Engineer: The target is the flagellar biosynthesis regulator FlaF from Devosia, possibly just one domain of it.

Target sequence: MLLVKAAMGIQRVRDQWPVSFGELRVALTFNRKLWTVFMGSSVRDDNTLPAAVRQNVANLGIFILNETREILLEPTAPAKLDVLININRQLAAGLRGS

Starting nanobody, numbered sequentially along the chain: QVQLVESGGGLVQAGGSLRLSCTASGYGSIFKNLAWYRQAPGKERELVAAISLGRSTKYADSVKGRFTISRDNTKNTVSLQMDSLKPEDTAVYYCNAKRFLLRPGEETDFWGQGTQVTVSS

In silico complex, binder last:
């Protein structure tokens, strides 16, 4: 649910481009906070997901945080938002289909 | 359905350069690793170079310093710049893509059909 909500917020910014920096930052910050929680959860021993899946979630989280930082430093390539949207949607689908 | 399409192969003289390109078509998948492998006649397929989503790279010892792998995540494209080519680099070059395993049993490993690189003396 929250992964899809975050993707929808970024999708809105992508669809309405160009947008204000504030609008971009709000959408990306919501997603960044969500992934910070997912990364923390993915390394806990009480997580029921297989270890390989948990490692993949942690690696995706690192990419999300780094890419978000780069986009906010130089917000000139709206196509980079598509990568973030796709990651959220793929993870959401993967968690539902296990 | 993921399909990988290679381009850029051909015939080049020793010391020359080529740039291989591979684009993943179909659904907008996110790939954990993109790689180039090669297979020379009579030899087993070997890893040439790999690049992670975060752009961490790995190279075979035989190509370090001469080949450079890069990726464009917005186009799902991986490229291999091959400089200072040697006859020993002659092979069919294969694009490989691995997506994240998020559901057990899902296919995660995809291969292109290959592109010929021939380096003449």
């Amino acid at each position: 649910m929250l992964l899809v909500k975050a993707a929808m917020g970024i999708q809105r910014v992508r669809d309405q481009w160009p947008v204000s920096f504030g609008e971009l930052r709000v959408a990306l910050t919501f997603n960044r906070k969500l992934w910070t929680v997912f990364m923390g959860s993915s390394v806990r021993d009480d997580n029921t997901l297989p270890a390989a899946v948990r490692q993949n979630v942690a690696n995706l989280g690192i990419f999300i945080l780094n890419e978000t930082r780069e986009i906010l430093l130089e917000p000139t390539a709206p196509a980079k938002l598509d990568v973030l949207i796709n990651i959220n949607r793929q993870l959401a689908a993967g968690l539902r289909g296990s | 359905q993921v399909q990988l399409v290679e381009s850029g192969g051909g015939l080049v003289q020793a010391g020359g350069s080529l740039r291989l390109s591979c684009t993943a078509s179909g659904y907008g998948s996110i790939f954990k690793n993109l790689a180039w492998y090669r297979q020379a006649p009579g030899k087993e397929r070997e890893l040439v170079a790999a690049i992670s989503l975060g752009r961490s790279t790995k190279y075979a010892d035989s190509v370090k310093g001469r080949f450079t792998i890069s990726r464009d995540n917005t186009k799902n494209t991986v490229s291999l710049q091959m400089d200072s080519l040697k006859p020993e680099d002659t092979a069919v070059y294969y694009c490989n893509a691995k997506r994240f395993l998020l559901r057990p049993g899902e296919e995660t490993d995809f291969w292109g059909q290959g592109t010929q690189v021939t380096v003449s003396s």

Analyst: All structures and effects on binding discussed here are computed predictions, not laboratory measurements.

Engineer: The first step is Ile30Asn, in the binder's CDR1. What happens?

Analyst: The modelled interface deteriorates. Ile30 rests against the target's Asn86, Ile87 and Gln90, whereas the variant cannot be placed reliably. A polar amide is probably a poor substitute for a branched hydrocarbon beside Ile87.

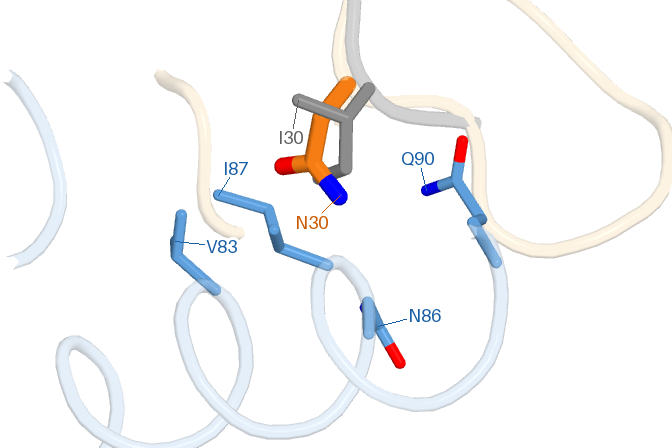
Ile30Asn near target Val83, Asn86, Ile87 and Gln90, with the old side chain gray, the new one orange and target residues blue. These views use one predicted model apiece and draw its polar contacts as dashes; some don't hold up in repeat predictions, and the text doesn't count them.

Engineer: What about Phe100Pro, in CDR3?

Analyst: This edit also makes the modelled interface deteriorate. Phe100 lies against the target's Asn56 and Leu60, and with proline the binder's position becomes uncertain. Proline removes the broad aromatic face and constrains the backbone, and either could be responsible.

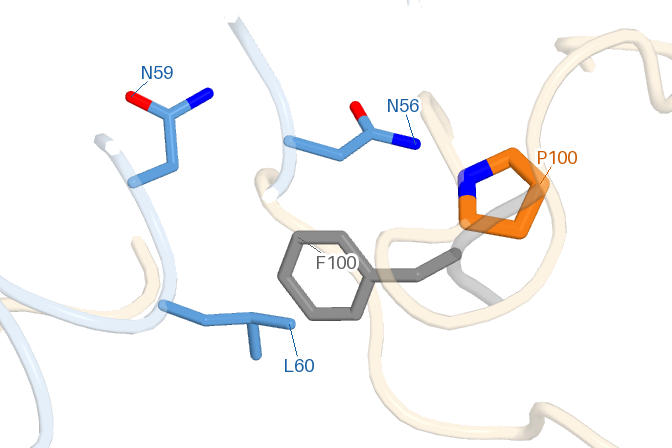
Phe100Pro with target Asn56, Asn59 and Leu60.

Engineer: And Leu102Ser, further along that loop?

Analyst: The modelled interface holds about level, so the parent sequence stays. Leu102 touches the target's Gln90 and Leu91, while serine finds no consistent partner. Other binder residues may compensate: Asn73 meets target Val83, Leu101 meets target Gly94, and the backbone hydrogen bond to target Asn56 passes from Leu101 to Phe100.

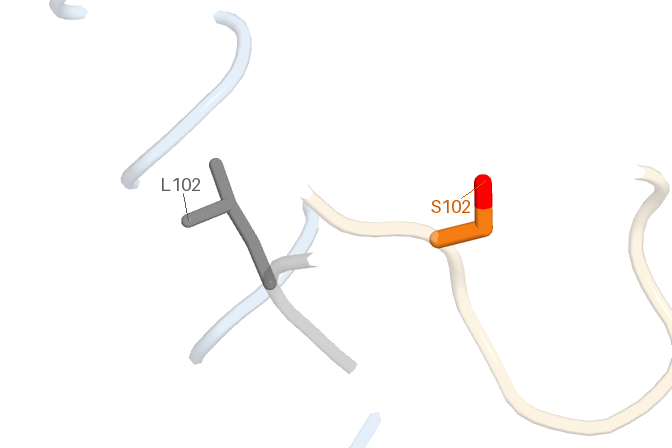
Leu102Ser, with the old binder overlaid on the new pose and no target residue near enough to draw.

Engineer: How does Leu53Pro fare in CDR2?

Analyst: It brings a deterioration of the modelled interface. Leu53 leans on the ring of the target's Phe63, and the proline variant has no dependable placement. Proline may fall short of that ring or distort the loop.

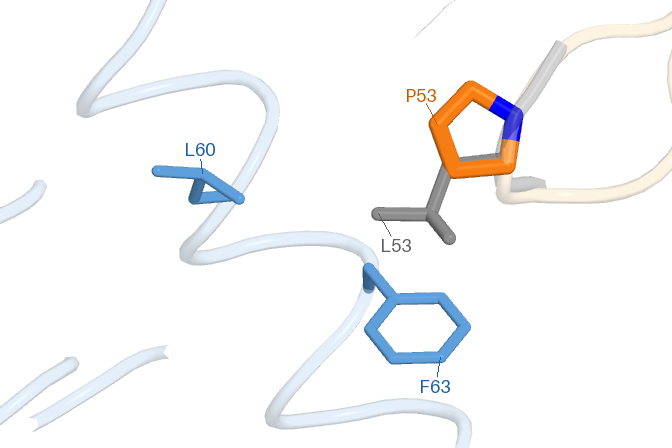
Leu53Pro overlaid on the earlier design's pose, with target Leu60 and Phe63.

Engineer: What comes of Leu53Ile together with Leu102Trp?

Analyst: The modelled interface improves, and both edits enter the parent sequence. Ile53 keeps the contact with the target's Phe63. Where Leu102 meets target Gln90 and Leu91, tryptophan spans Val53, Asn56, Leu60 and Leu91. Its large ring plausibly suits this mostly hydrophobic helical surface, but neither edit appears alone, so the credit cannot be divided.

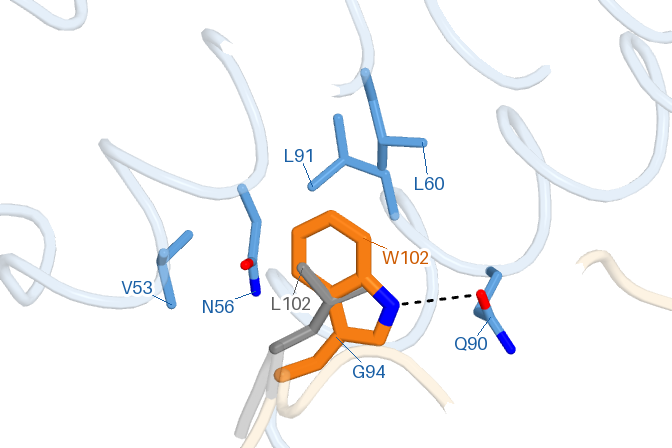
Leu102Trp with target Val53, Asn56, Leu60, Gln90, Leu91 and Gly94.

Engineer: Back in CDR1, what does Tyr27Ala do?

Analyst: It leaves the modelled interface essentially unchanged and is not kept. Neither tyrosine nor alanine engages the target consistently, which suggests the ring contributes little here.

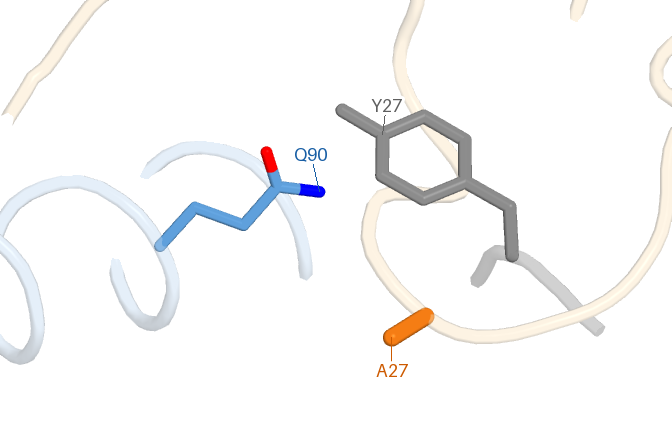
Tyr27Ala near target Gln90.

Engineer: What if the parent sequence takes Trp102Thr in CDR3?

Analyst: Then the modelled interface deteriorates. The tryptophan that covers target Val53, Asn56, Leu60 and Leu91 is gone, and no trustworthy pose emerges. Threonine is presumably too small to span that patch. Since serine can replace the original leucine at little cost, the loss seems to concern tryptophan's extra reach.

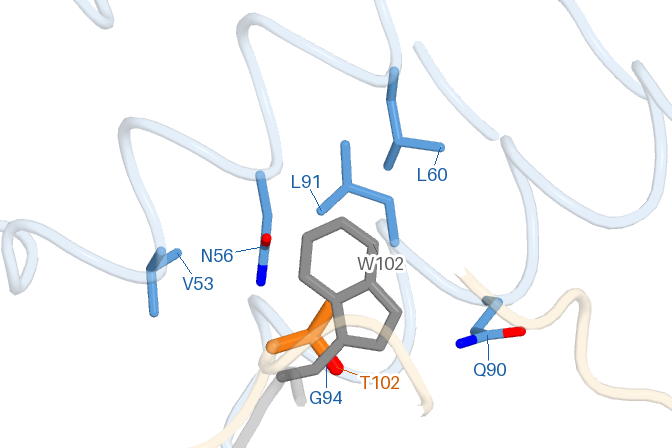
Trp102Thr with target Val53, Asn56, Leu60, Gln90, Leu91 and Gly94.

Engineer: How about the neighbouring pair Phe100His and Leu101Phe?

Analyst: The modelled interface deteriorates sharply. In the parent sequence, Phe100 contacts the target's Asn56 and Leu60, and the backbone of Leu101 hydrogen bonds to Asn56. The variant's placement is too uncertain to read contacts from. Histidine's smaller, more polar ring may suit Leu60 poorly, or phenylalanine may crowd the loop, but the effects cannot be separated.

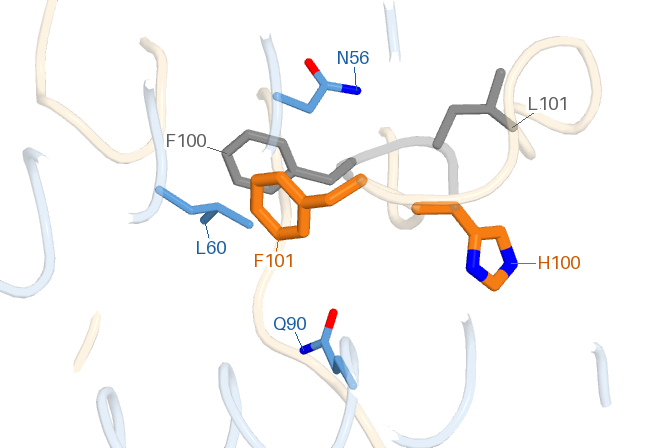
Phe100His and Leu101Phe with target Asn56, Leu60 and Gln90.

Engineer: And Phe100Tyr on its own?

Analyst: With this edit the modelled interface improves, so Tyr100 joins the parent sequence. The ring still lies against the target's Asn56 and Leu60, and the residue now also touches Asn59 and hydrogen bonds to it. Tyrosine likely works by preserving the aromatic face while offering a hydroxyl to a nearby amide.

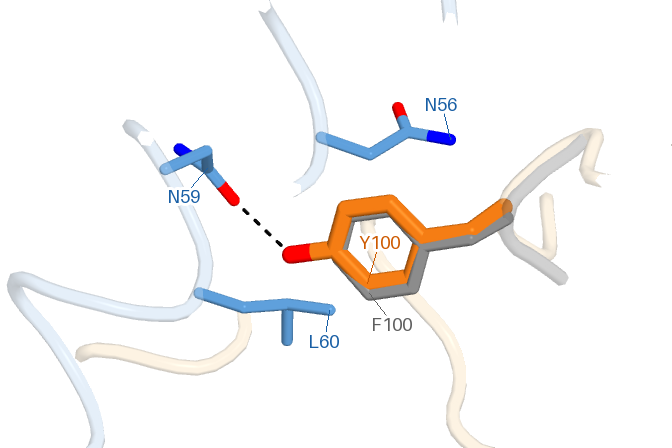
Phe100Tyr with target Asn56, Asn59 and Leu60.

Engineer: The next step is Arg103His, also in CDR3. What is the result?

Analyst: A deterioration of the modelled interface. Arg103 hydrogen bonds to the backbone of the target's Ala93. Histidine bonds to the backbone of Gly94 instead and touches Gly94, Gly97 and Ser98, while binder Thr74 loses target Lys80. Arginine's long, flexible side chain may reach this helix end without shifting the rest of the binder.

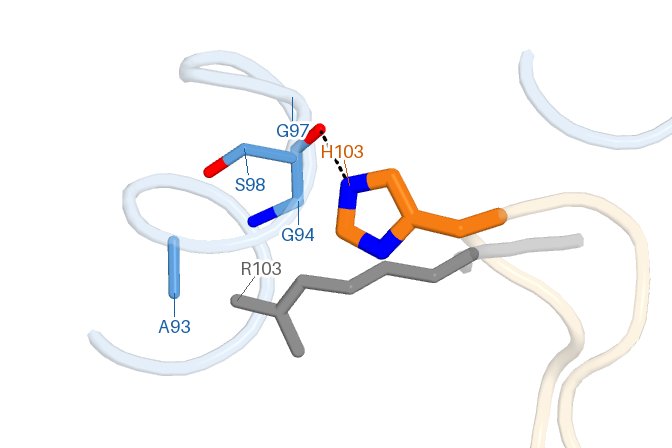
Arg103His with target Ala93, Gly94, Gly97 and Ser98.

Engineer: Where does Lys32Arg, in CDR1, lead?

Analyst: The modelled interface deteriorates markedly, even though the positive charge is preserved. Neither residue holds a lasting contact with the target, so the contacts do not explain this result.

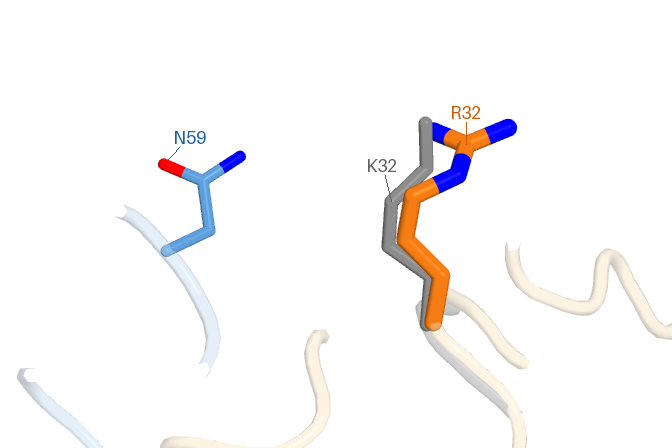
Lys32Arg near target Asn59.

Engineer: What about Leu101Thr in CDR3?

Analyst: Here the modelled interface deteriorates. The backbone hydrogen bond to the target's Asn56 survives, but binder Thr74, in the framework, loses touch with target Lys80. Threonine branches close to the backbone and might subtly alter how the loop seats the binder.

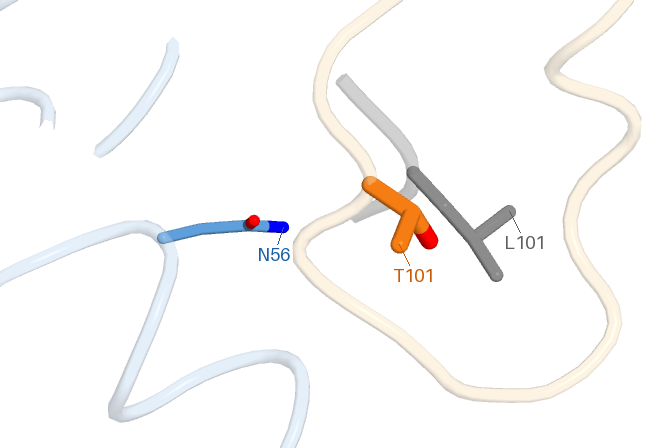
Leu101Thr with target Asn56.

Engineer: Over in CDR2, what is the effect of Gly54Asn?

Analyst: It improves the modelled interface, and Asn54 is carried into the parent sequence. Glycine only grazes the target's Phe63. Asparagine settles against Ile62 and Phe63 and hydrogen bonds to the backbone of Asn59 and Phe63. It appears to fill unused space with a short side chain whose amide finds partners on the helix.

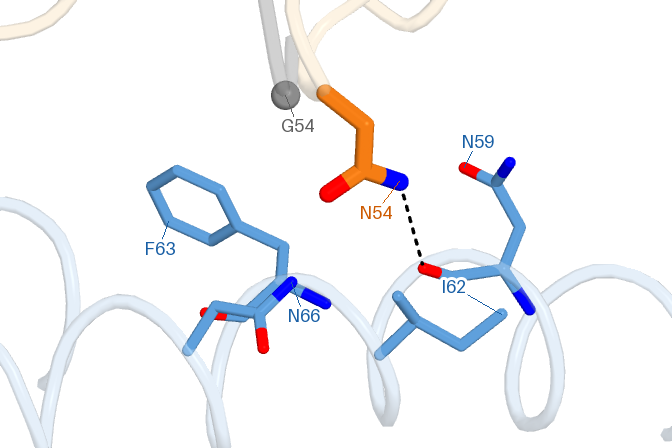
Gly54Asn with target Asn59, Ile62, Phe63 and Asn66.

Engineer: What do Tyr27Phe and Lys32Gly do together in CDR1?

Analyst: The modelled interface suffers a large deterioration. Tyr27 just brushes the target's Asn86, as Lys32 does its Asn59, and neither replacement keeps a regular contact. Binder Asn73 gains target Val83, while Trp102 loses target Gln90. The earlier tolerance of Tyr27Ala and the cost of Lys32Arg point toward position 32, perhaps through loop shape, but this pair cannot establish that.

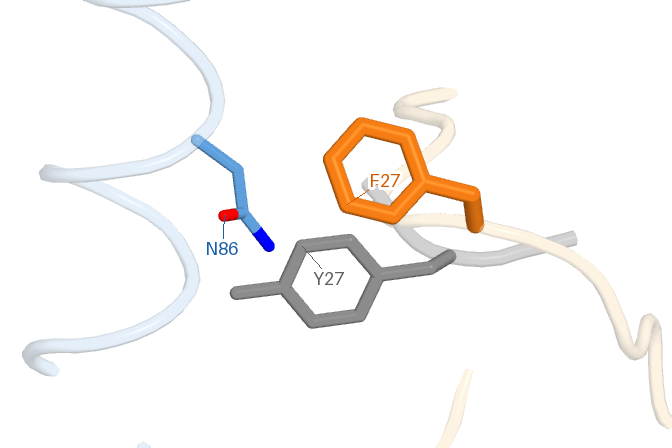
Tyr27Phe near target Asn86.

Engineer: And Tyr100Thr, in CDR3?

Analyst: The modelled interface deteriorates severely. Tyr100 contacts the target's Asn56, Asn59 and Leu60 and hydrogen bonds to Asn59, whereas the threonine variant yields no convincing pose. A hydroxyl alone seems insufficient without the ring that covers Leu60 and extends it toward Asn59.

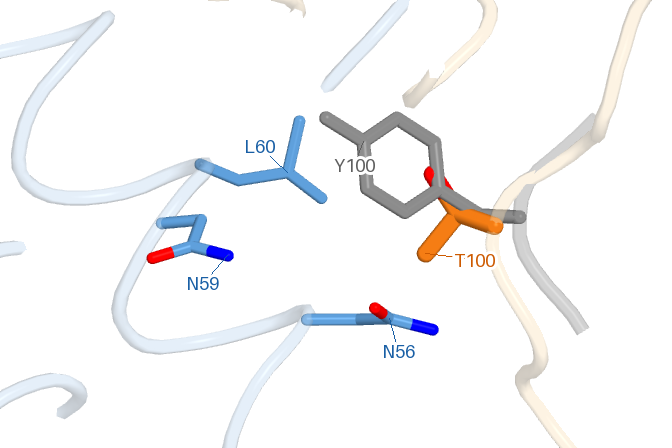
Tyr100Thr with target Asn56, Asn59 and Leu60.

Engineer: How does Leu101Thr fare now that the parent sequence contains Asn54?

Analyst: Once again the modelled interface deteriorates. The backbone hydrogen bond to the target's Asn56 persists, and this time binder Trp102 loses target Gln90. In both backgrounds a contact disappears elsewhere, suggesting that leucine helps indirectly, by positioning the loop.

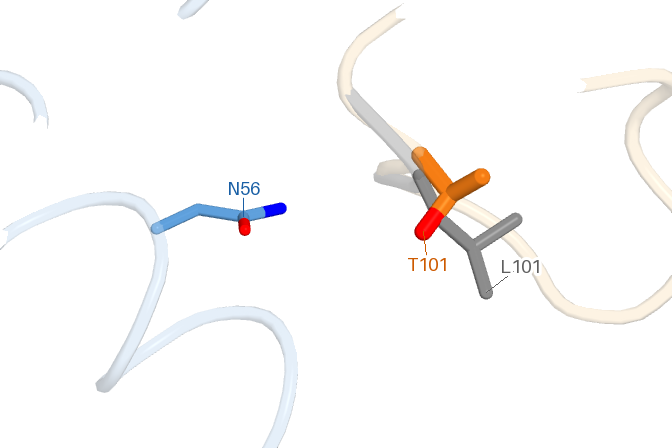
Leu101Thr with target Asn56.

Engineer: Which design is best overall?

Analyst: The one carrying Leu53Ile, Gly54Asn, Phe100Tyr and Leu102Trp. Its modelled interface improves greatly on the start, although the prediction is only moderately confident.

Final sequence: QVQLVESGGGLVQAGGSLRLSCTASGYGSIFKNLAWYRQAPGKERELVAAISINRSTKYADSVKGRFTISRDNTKNTVSLQMDSLKPEDTAVYYCNAKRYLWRPGEETDFWGQGTQVTVSS

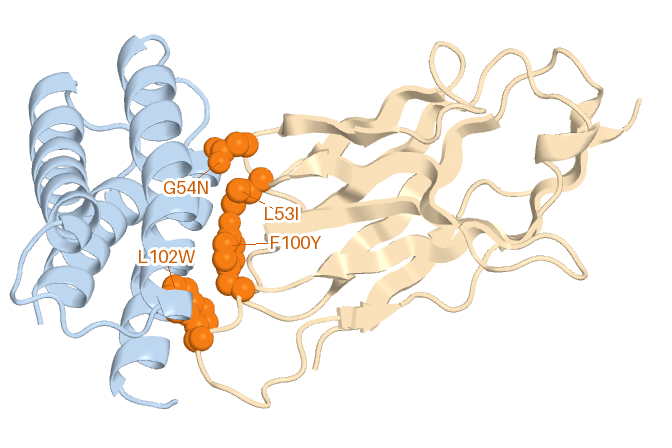
The whole final complex, with the target pale blue, the binder pale orange and side chains that differ from the start shown as orange spheres.

Engineer: So what does this target want from a binder?

Analyst: The predictions favor large aromatic side chains in CDR3, laid across a helical surface that mixes hydrophobic residues with amides. Binder Tyr100 covers target Leu60 and hydrogen bonds to Asn59, while binder Trp102 stretches from target Val53, Asn56 and Leu60 to Gln90, Leu91 and Gly94. Between them, leucine is preferred to threonine at 101, whose backbone bonds to target Asn56. Arginine is preferred to histidine at 103, which ends up beside target Gly97.

In CDR2, they favor an aliphatic residue at 53 against target Phe63, and asparagine at 54 to bond with the helix backbone. In CDR1, hydrophobic Ile30 sits against target Ile87, and the backbone of Gly28 bonds to target Gln90. Framework Thr74 adds contact with target Ala79 and Lys80.

The predictions disfavor proline at binder positions 53 and 100, threonine at 100 and 102, and a polar asparagine at 30. They also favor leaving Lys32 alone, despite how little it touches the target.